A tryptophan, lying on a strand with an arginine and a methionine nearby, is the most distinctive residue of this site on a DUF3892 domain-containing protein from Stenotrophomonas sp. 278. The binder is a nanobody, numbered sequentially along its chain. All structures and effects on binding described here are computational predictions, not experimental measurements.

Target sequence, possibly a single domain of the protein: MALLTDEREVSCIRKSNRHDPYTRIESVGGGGSLLTMWTMSVDDAIKGIESGTLKLYTHVGGHKRNIVVVSRLMGSKYLRTEADRDTPDNLLSLPECPR

Starting nanobody: EVQLLESGGGLVQAGDSLRLSCAASGRTSSLGRMGWFRQAPGKEREFVAAISSLYGFQYYADSVKGRFTISRDNAKNTVYLQMNSLKPEDTAIYYCAARKGYRSRRVDREGQYDYWGQGTQVTVSS

Modelled complex:
């Protein structure tokens, strides 16, 4: 099995036009001084996390928090931080990714 | 072992474009990042660009942002550097570099790269 895992900070999101908090996030993203602004759909992020090839986290106020995949009834999945109790409130509080 | 072979260098005029290629061969499945450094005469080797192998995260030095684009073709184990709007200051030997593993810190440091090509010359005349 391949042992490569890309570990990446998420610092922004792109919101859908839906009001449901479980589907409100369409994409996650980030960037840095050398790193070009990137975005990734929630579906692709889930695939990467579940396959072990991607590890995402937030780093806000000095706190690093892993992003995890949660399965809902009927099998739908969404992302939240480990610090969230249910809805992805910590992710939803991130700024919108620049256009 | 991994071998890196650069190609695509040459002599061009300021404002021209050029595309460099770096083909990796050998035990390439462990490579987590590939990139480019350059060295002009009398100067230290400097970081140009890099791309991660799994998700294609792209890194650029400030001096090339907006002009150069790094890309990859994982099926061919090849990384490309598209260089647009070339300037005489871009004249250098361009080296391909590759890193084992996934670490994404300090990507602009030579010590973070395990394998190096022999280099290809790019000369930009005014």
């Amino acid at each position: 099995m391949a042992l490569l895992t890309d570990e990446r900070e998420v610092s922004c999101i792109r919101k859908s036009n839906r009001h449901d908090p479980y589907t409100r996030i369409e994409s996650v993203g980030g960037g840095g001084s050398l790193l070009t602004m990137w975005t990734m759909s929630v579906d692709d992020a889930i695939k990467g996390i579940e396959s072990g090839t991607l590890k995402l986290y937030t780093h806000v106020g000095g706190h690093k928090r892993n992003i995890v995949v949660v399965s809902r009834l009927m099998g739908s999945k969404y992302l939240r931080t480990e610090a969230d109790r249910d809805t992805p409130d910590n992710l939803l509080s991130l700024p919108e990714c620049p256009r | 072992e991994v071998q890196l072979l650069e190609s695509g260098g040459g002599l061009v005029q300021a404002g021209d474009s050029l595309r460099l290629s770096c083909a990796a061969s050998g035990r390439t499945s462990s490579l987590g990042r590939m990139g480019w450094f350059r060295q002009a005469p009398g100067k230290e080797r400097e970081f140009v660009a890099a791309i991660s192998s799994l998700y294609g995260f792209q890194y650029y030095a400030d001096s090339v942002k907006g002009r150069f684009t790094i890309s990859r073709d994982n099926a061919k184990n090849t990384v490309y550097l598209q260089m647009n709007s070339l300037k005489p200051e871009d004249t250098a030997i361009y080296y391909c570099a590759a890193r084992k593993g996934y670490r994404s810190r300090r990507v602009d440091r030579e010590g973070q790269y395990d394998y190096w090509g022999q280099g290809t010359q790019v000369t930009v005349s005014s």

In the starting model, the nanobody's CDR2 lies across target Asp6, Arg8, Trp38 and Met40, while CDR1 and CDR3 approach the target's N-terminal residues. Each design is made from, and compared with, the best sequence so far, called the parent sequence. All changes are in the nanobody.

Design 1 is p.Gly32Thr/p.Ser53Arg/p.Leu54Met. Gly32 in CDR1 and Ser53 in CDR2 only graze target Leu4, while the nanobody's Leu54, also in CDR2, rests against target Leu4 and Thr53. The combination is expected to reduce affinity sharply, and it yields no reliable pose. Added bulk at three positions around Leu4 may crowd it, though no single change can be blamed.

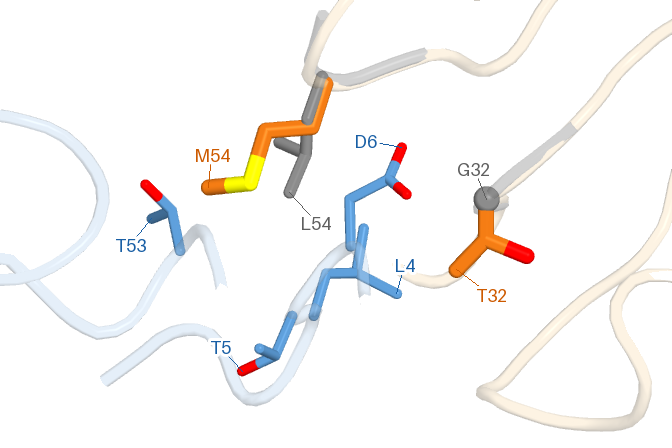
Changes p.Leu54Met/p.Gly32Thr on the parent's pose near target Leu4, Thr5, Asp6 and Thr53, with old side chains gray, new ones orange and target residues blue. Here and below, any dashes link polar atoms that lie close in one sampled model; the text goes by what most predictions agree on, which may be fewer bonds.

Design 2, p.Ser52Gly/p.Tyr59His, alters two CDR2 residues. Ser52 hydrogen-bonds to target Asp6, and Tyr59 hydrogen-bonds to target Arg8 while leaning on Leu34 and Leu35. A large drop in affinity is expected, with the binder's placement left uncertain. Glycine has no hydroxyl to offer the aspartate, and histidine may be a poor partner for the arginine.

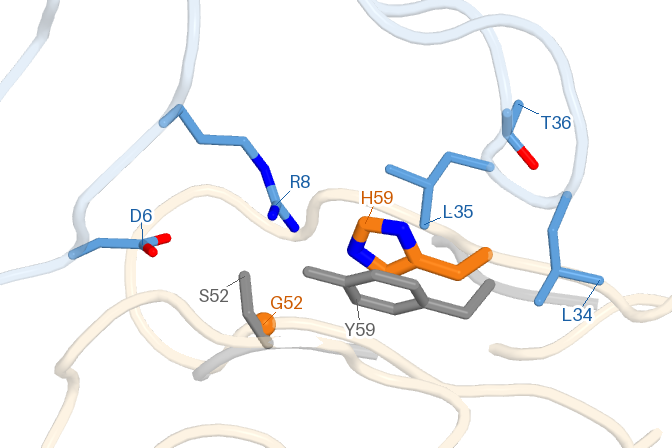
Changes p.Tyr59His/p.Ser52Gly with target Asp6, Arg8, Leu34 and Leu35.

Design 3 is p.Tyr59Trp/p.Gly101Tyr, replacing the tyrosine at target Arg8 and a CDR3 glycine that brushes target Leu4. It is expected to reduce affinity greatly, and no convincing complex forms. Tryptophan cannot accept a hydrogen bond from arginine as a tyrosine hydroxyl can, and a ring in place of glycine may distort CDR3.

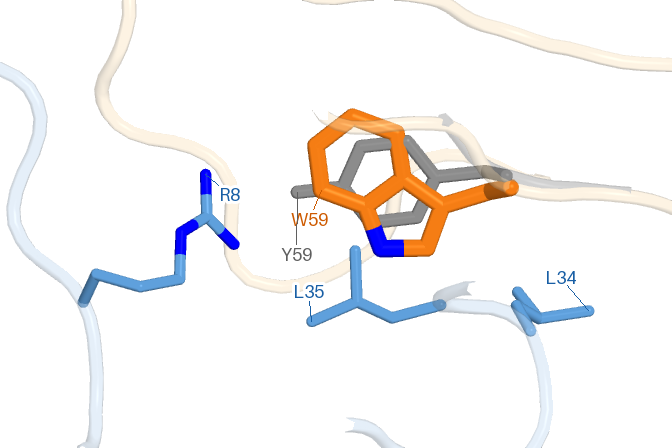
Change p.Tyr59Trp on the parent's pose, beside target Arg8, Leu34 and Leu35.

Design 4 combines p.Leu54Thr/p.Phe57Glu/p.Ser104Asn. The nanobody's Leu54 meets target Leu4 and Thr53, Phe57 in CDR2 lies against target Asp6, Arg8 and Trp38, and Ser104 in CDR3 skims target Glu7 and Arg8. Affinity is expected to fall steeply, and the pose cannot be trusted. Two hydrophobic side chains turn polar, and the glutamate could be repelled by Asp6 despite the nearby arginine.

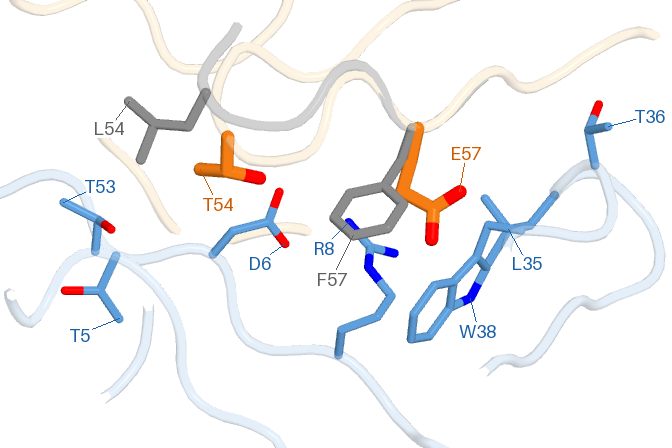
Changes p.Phe57Glu/p.Leu54Thr on the parent's pose, among target Asp6, Arg8, Trp38 and Thr53.

Design 5, p.Phe57Arg/p.Tyr59His, replaces both aromatic residues that touch target Arg8, including the one against Trp38. This pair is expected to reduce affinity severely and gives no dependable pose. An arginine might pair with target Asp6, but it would also sit beside the like charge of Arg8, with the phenyl ring's packing gone.

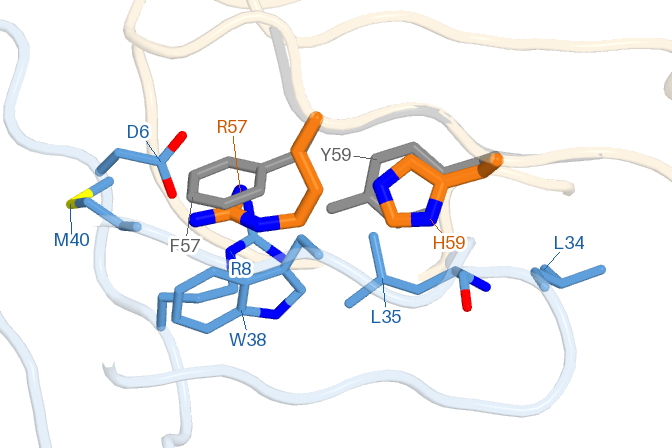
Changes p.Phe57Arg/p.Tyr59His on the parent's pose, with target Asp6, Arg8, Leu35 and Trp38.

Design 6 is p.Ser53Glu/p.Asp108Asn. Ser53 makes glancing contact with target Leu4, and Asp108 in CDR3 rests on target Leu34. Much lower affinity is expected, with no credible placement. These modest contacts do not explain so large an effect.

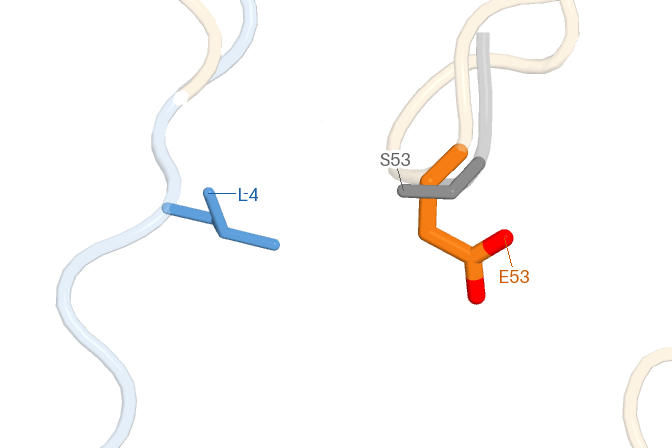
Change p.Ser53Glu on the parent's pose, next to target Leu4.

Design 7 is p.Gly32Val/p.Tyr102Leu. Gly32 is at the fringe of target Leu4, and Tyr102 in CDR3 lies along target Thr5 and Glu7. The changes are expected to reduce affinity. Both new side chains settle against Leu4, and position 102 no longer packs against Thr5 or Glu7. Extra hydrophobic contact with Leu4 apparently does not make up for leaving that polar stretch.

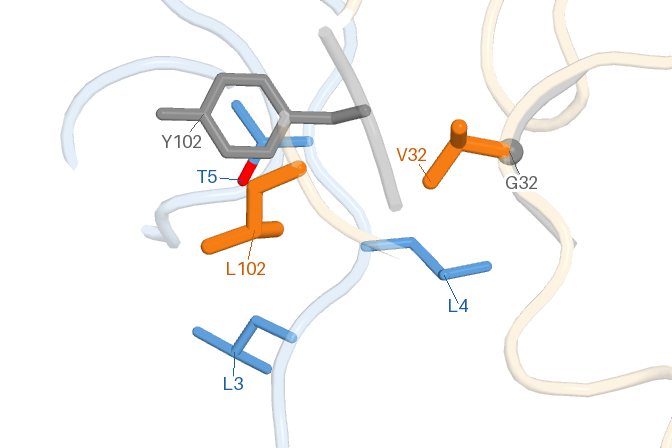
Changes p.Tyr102Leu/p.Gly32Val on the variant's pose, with target Leu3, Leu4 and Thr5.

Design 8, p.Leu54Gln/p.Phe57Ile/p.Tyr59Trp, changes the CDR2 residues that meet target Leu4 and Thr53, Trp38, and Arg8, respectively. It is expected to reduce affinity by a wide margin, and the model finds no secure pose. Isoleucine is hydrophobic but lacks a flat face, which may matter beside Trp38, although the other two changes could equally be responsible.

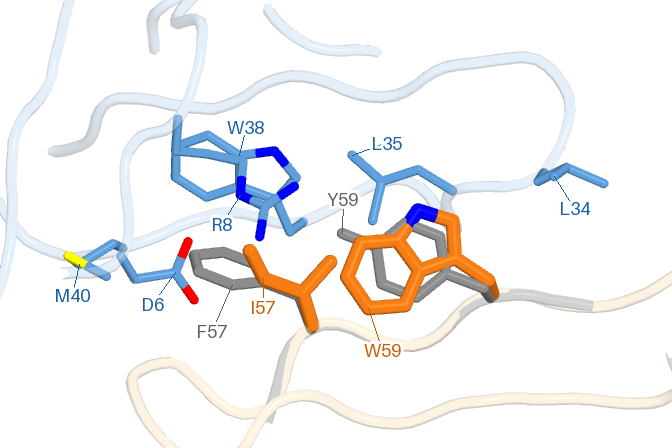
Changes p.Phe57Ile/p.Tyr59Trp on the parent's pose, near target Arg8, Leu35, Trp38 and Met40.

Design 9 is p.Gly32Ser/p.Ser52Gly/p.Leu54Ile. Gly32 and the nanobody's Leu54 border target Leu4, and Ser52 bonds to target Asp6. The expected loss of affinity is large, and the pose is unresolved. As in design 2, the serine hydroxyl is missing, which suggests that the bond to Asp6 matters. Isoleucine's branch near the backbone may also fit poorly.

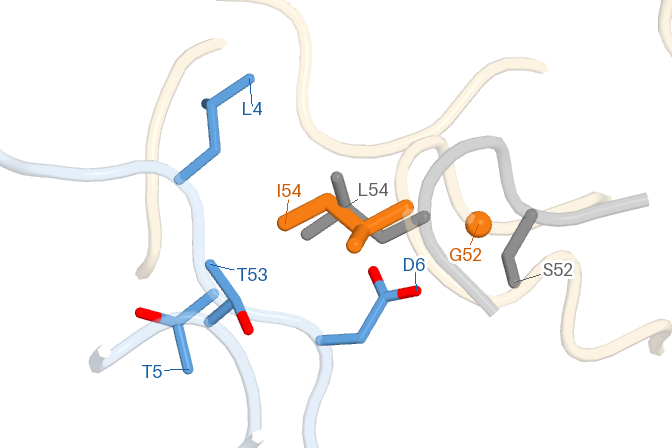
Changes p.Leu54Ile/p.Ser52Gly with target Leu4, Thr5, Asp6 and Thr53.

Design 10 is p.Tyr55Ser/p.Phe57Trp/p.Ser104Gln. Tyr55 in CDR2 nestles against target Asp6, Met40, Thr53 and Leu54 and hydrogen-bonds to Thr53. Phe57 adjoins target Trp38, and Ser104 lightly touches target Glu7 and Arg8. Together the changes are expected to reduce affinity heavily, leaving no reliable pose. Serine cannot fill the tyrosine's space, and tryptophan may be too large for position 57.

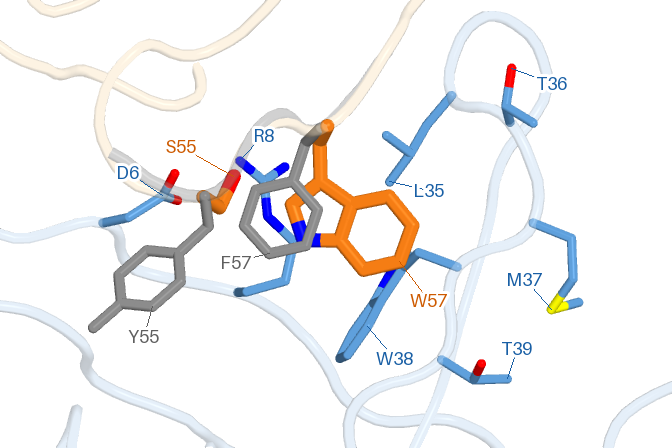
Changes p.Phe57Trp/p.Tyr55Ser on the parent's pose, with target Asp6, Arg8, Thr36 and Trp38.

Design 11 is p.Ser30Ala/p.Tyr59Asp. Ser30 in CDR1 grazes target Leu4, and Tyr59 contacts target Arg8, Leu34 and Leu35. This design is expected to enhance affinity and becomes the parent sequence. Asp59 forms a salt bridge with Arg8, while Ala30 stays peripheral. The nanobody's Leu54 also gains packing on target Thr5 and Asp6, with a backbone hydrogen bond to Asp6. The charge pair, which neither histidine nor tryptophan could supply, is the likely cause, though it is not tested alone.

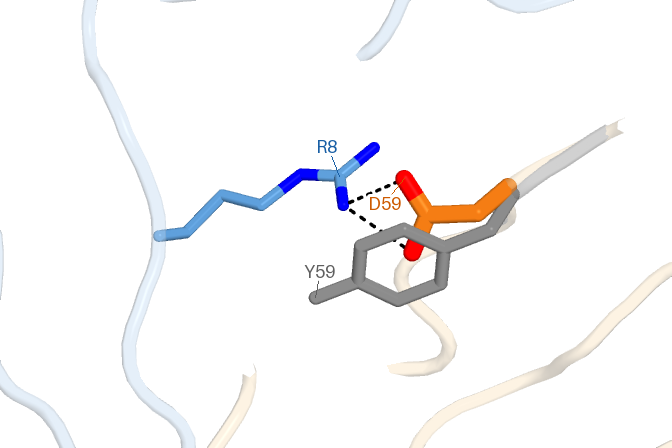
Change p.Tyr59Asp on the variant's pose, facing target Arg8.

Design 12 is p.Ser29Asn/p.Tyr102Ser/p.Arg105Asp. Ser29 in CDR1 brushes target Leu4, Tyr102 now rests on target Thr5, and Arg105 in CDR3 just reaches target Lys64. Affinity is expected to rise, and all three changes pass into the parent sequence. Ser102 keeps the Thr5 contact and hydrogen-bonds to its backbone, Asp105 forms a salt bridge with Lys64, and Asn29 remains marginal. Both the new hydrogen bond and the switch from like to opposite charges plausibly contribute.

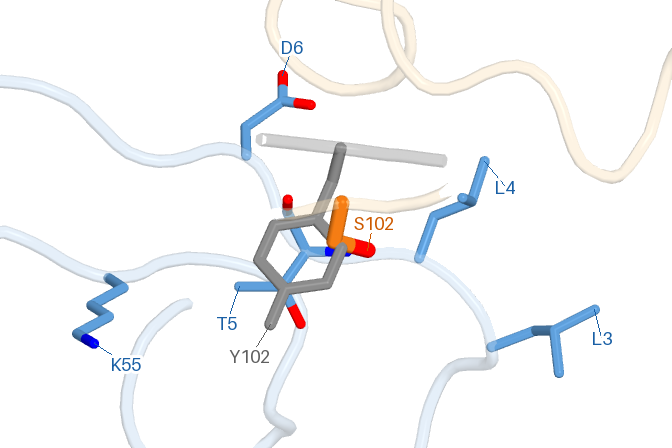
Change p.Tyr102Ser with target Leu3, Leu4, Thr5 and Asp6.

Design 13 is p.Leu31His/p.Ser102Thr. Leu31 in CDR1 scarcely meets target Leu4, and Ser102 bonds to the backbone of target Thr5. The pair is expected to reduce affinity. His31 stays at the edge, while Thr102 loses the hydrogen bond and only skims target Leu3, Leu4 and Thr5. Threonine's extra methyl may keep its hydroxyl from reaching the backbone, although a cost from histidine cannot be excluded.

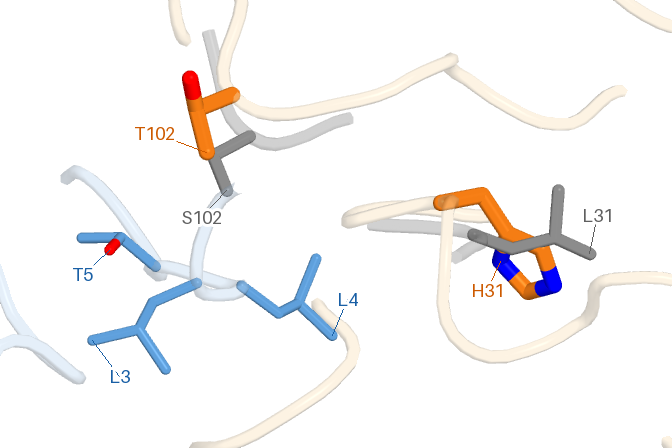
Changes p.Ser102Thr/p.Leu31His beside target Leu3, Leu4 and Thr5.

Design 14, p.Ala30Lys/p.Ser104Gly, replaces residues in faint contact with target Leu4 and Glu7, respectively. It is expected to leave affinity essentially unchanged, so the parent sequence stays. Lys30 grazes target Ala2 and Leu4, and Gly104 remains near Glu7. Both positions seem to lie on the rim, where side chains contribute little.

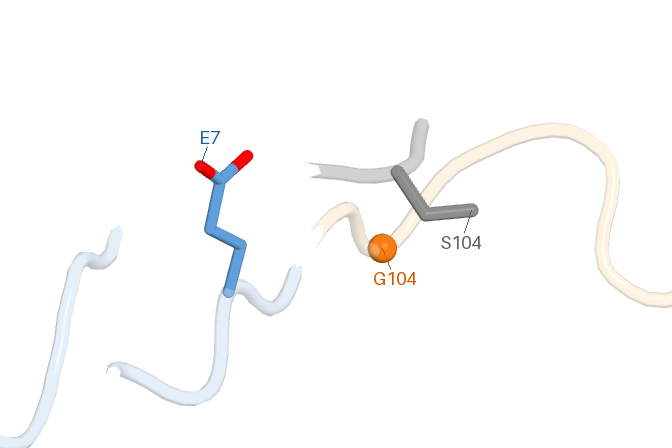
Change p.Ser104Gly next to target Glu7.

Design 15 is p.Gln58Pro/p.Asp59Tyr/p.Gly101Asn. In the parent sequence, Gln58 in CDR2 hydrogen-bonds through its backbone to target Arg8, Asp59 pairs with the same arginine, and Gly101 brushes target Leu4. A steep decline in affinity is expected, with no trustworthy pose. Restoring tyrosine removes the salt bridge, but the starting nanobody docks with that residue, so proline's backbone constraint or the lost glycine probably adds to the damage.

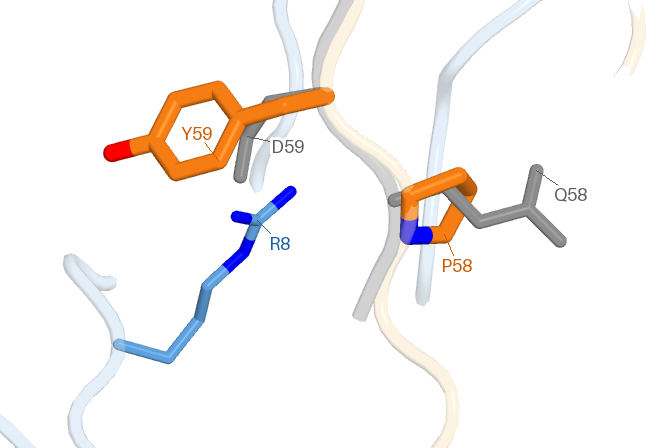
Changes p.Asp59Tyr/p.Gln58Pro on the parent's pose, at target Arg8.

Design 16 is p.Leu54Ser/p.Phe57Tyr. The nanobody's Leu54 now covers target Leu4, Thr5, Asp6 and Thr53, and Phe57 touches target Asp6, Arg8, Trp38, Met40 and Leu54. These changes are expected to reduce affinity drastically, and the complex is no longer modelled with confidence. Serine gives up most of the leucine's surface, and the tyrosine hydroxyl may find no room in so enclosed a position.

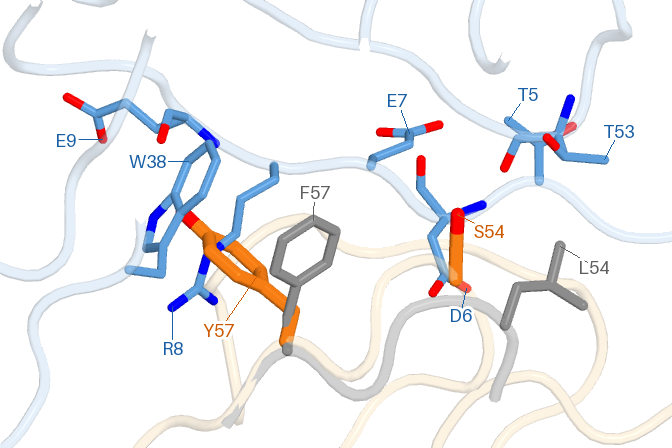
Changes p.Phe57Tyr/p.Leu54Ser on the parent's pose, with target Thr5, Asp6, Arg8, Trp38 and Thr53.

The best sequence overall is design 12, which carries p.Ser29Asn/p.Ser30Ala/p.Tyr59Asp/p.Tyr102Ser/p.Arg105Asp relative to the start. It is expected to enhance affinity greatly over the starting nanobody, though its modelled interface is only moderately confident.

Its sequence: EVQLLESGGGLVQAGDSLRLSCAASGRTNALGRMGWFRQAPGKEREFVAAISSLYGFQDYADSVKGRFTISRDNAKNTVYLQMNSLKPEDTAIYYCAARKGSRSDRVDREGQYDYWGQGTQVTVSS

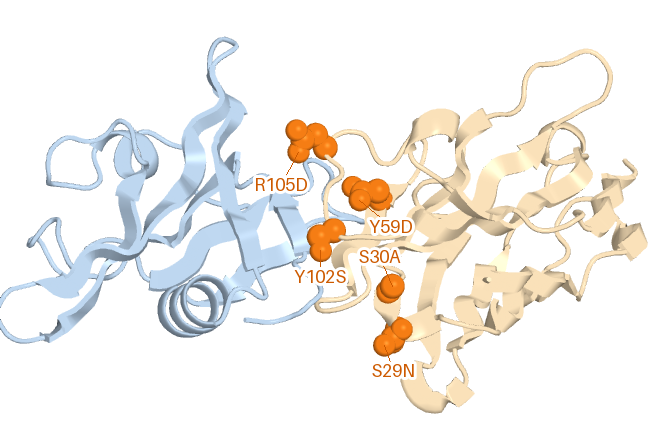
The whole final complex, with the target pale blue, the nanobody pale orange and side chains that differ from the start as orange spheres.

For this target, the predictions favor a conserved CDR2 core. Ser52 offers a hydroxyl to target Asp6, the nanobody's Leu54 covers target Leu4 through Asp6, Tyr55 packs on target Met40 and bonds to Thr53, and Phe57 presents a plain aromatic ring to target Arg8, Trp38 and Met40. Every design that alters one of these loses its reliable pose, even with conservative replacements, though always in company with other changes.

Around that core, the predictions favor aspartates at nanobody positions 59 and 105, opposite target Arg8 and Lys64, and a small, unbranched serine at 102 to reach the backbone of target Thr5. Nanobody positions 30 and 104 appear to have some latitude. The models argue against histidine or tryptophan at 59, proline at 58, replacing Gly101, and adding bulk or charge at 32 and 53 near target Leu4, with the caution that none of these is tested in isolation.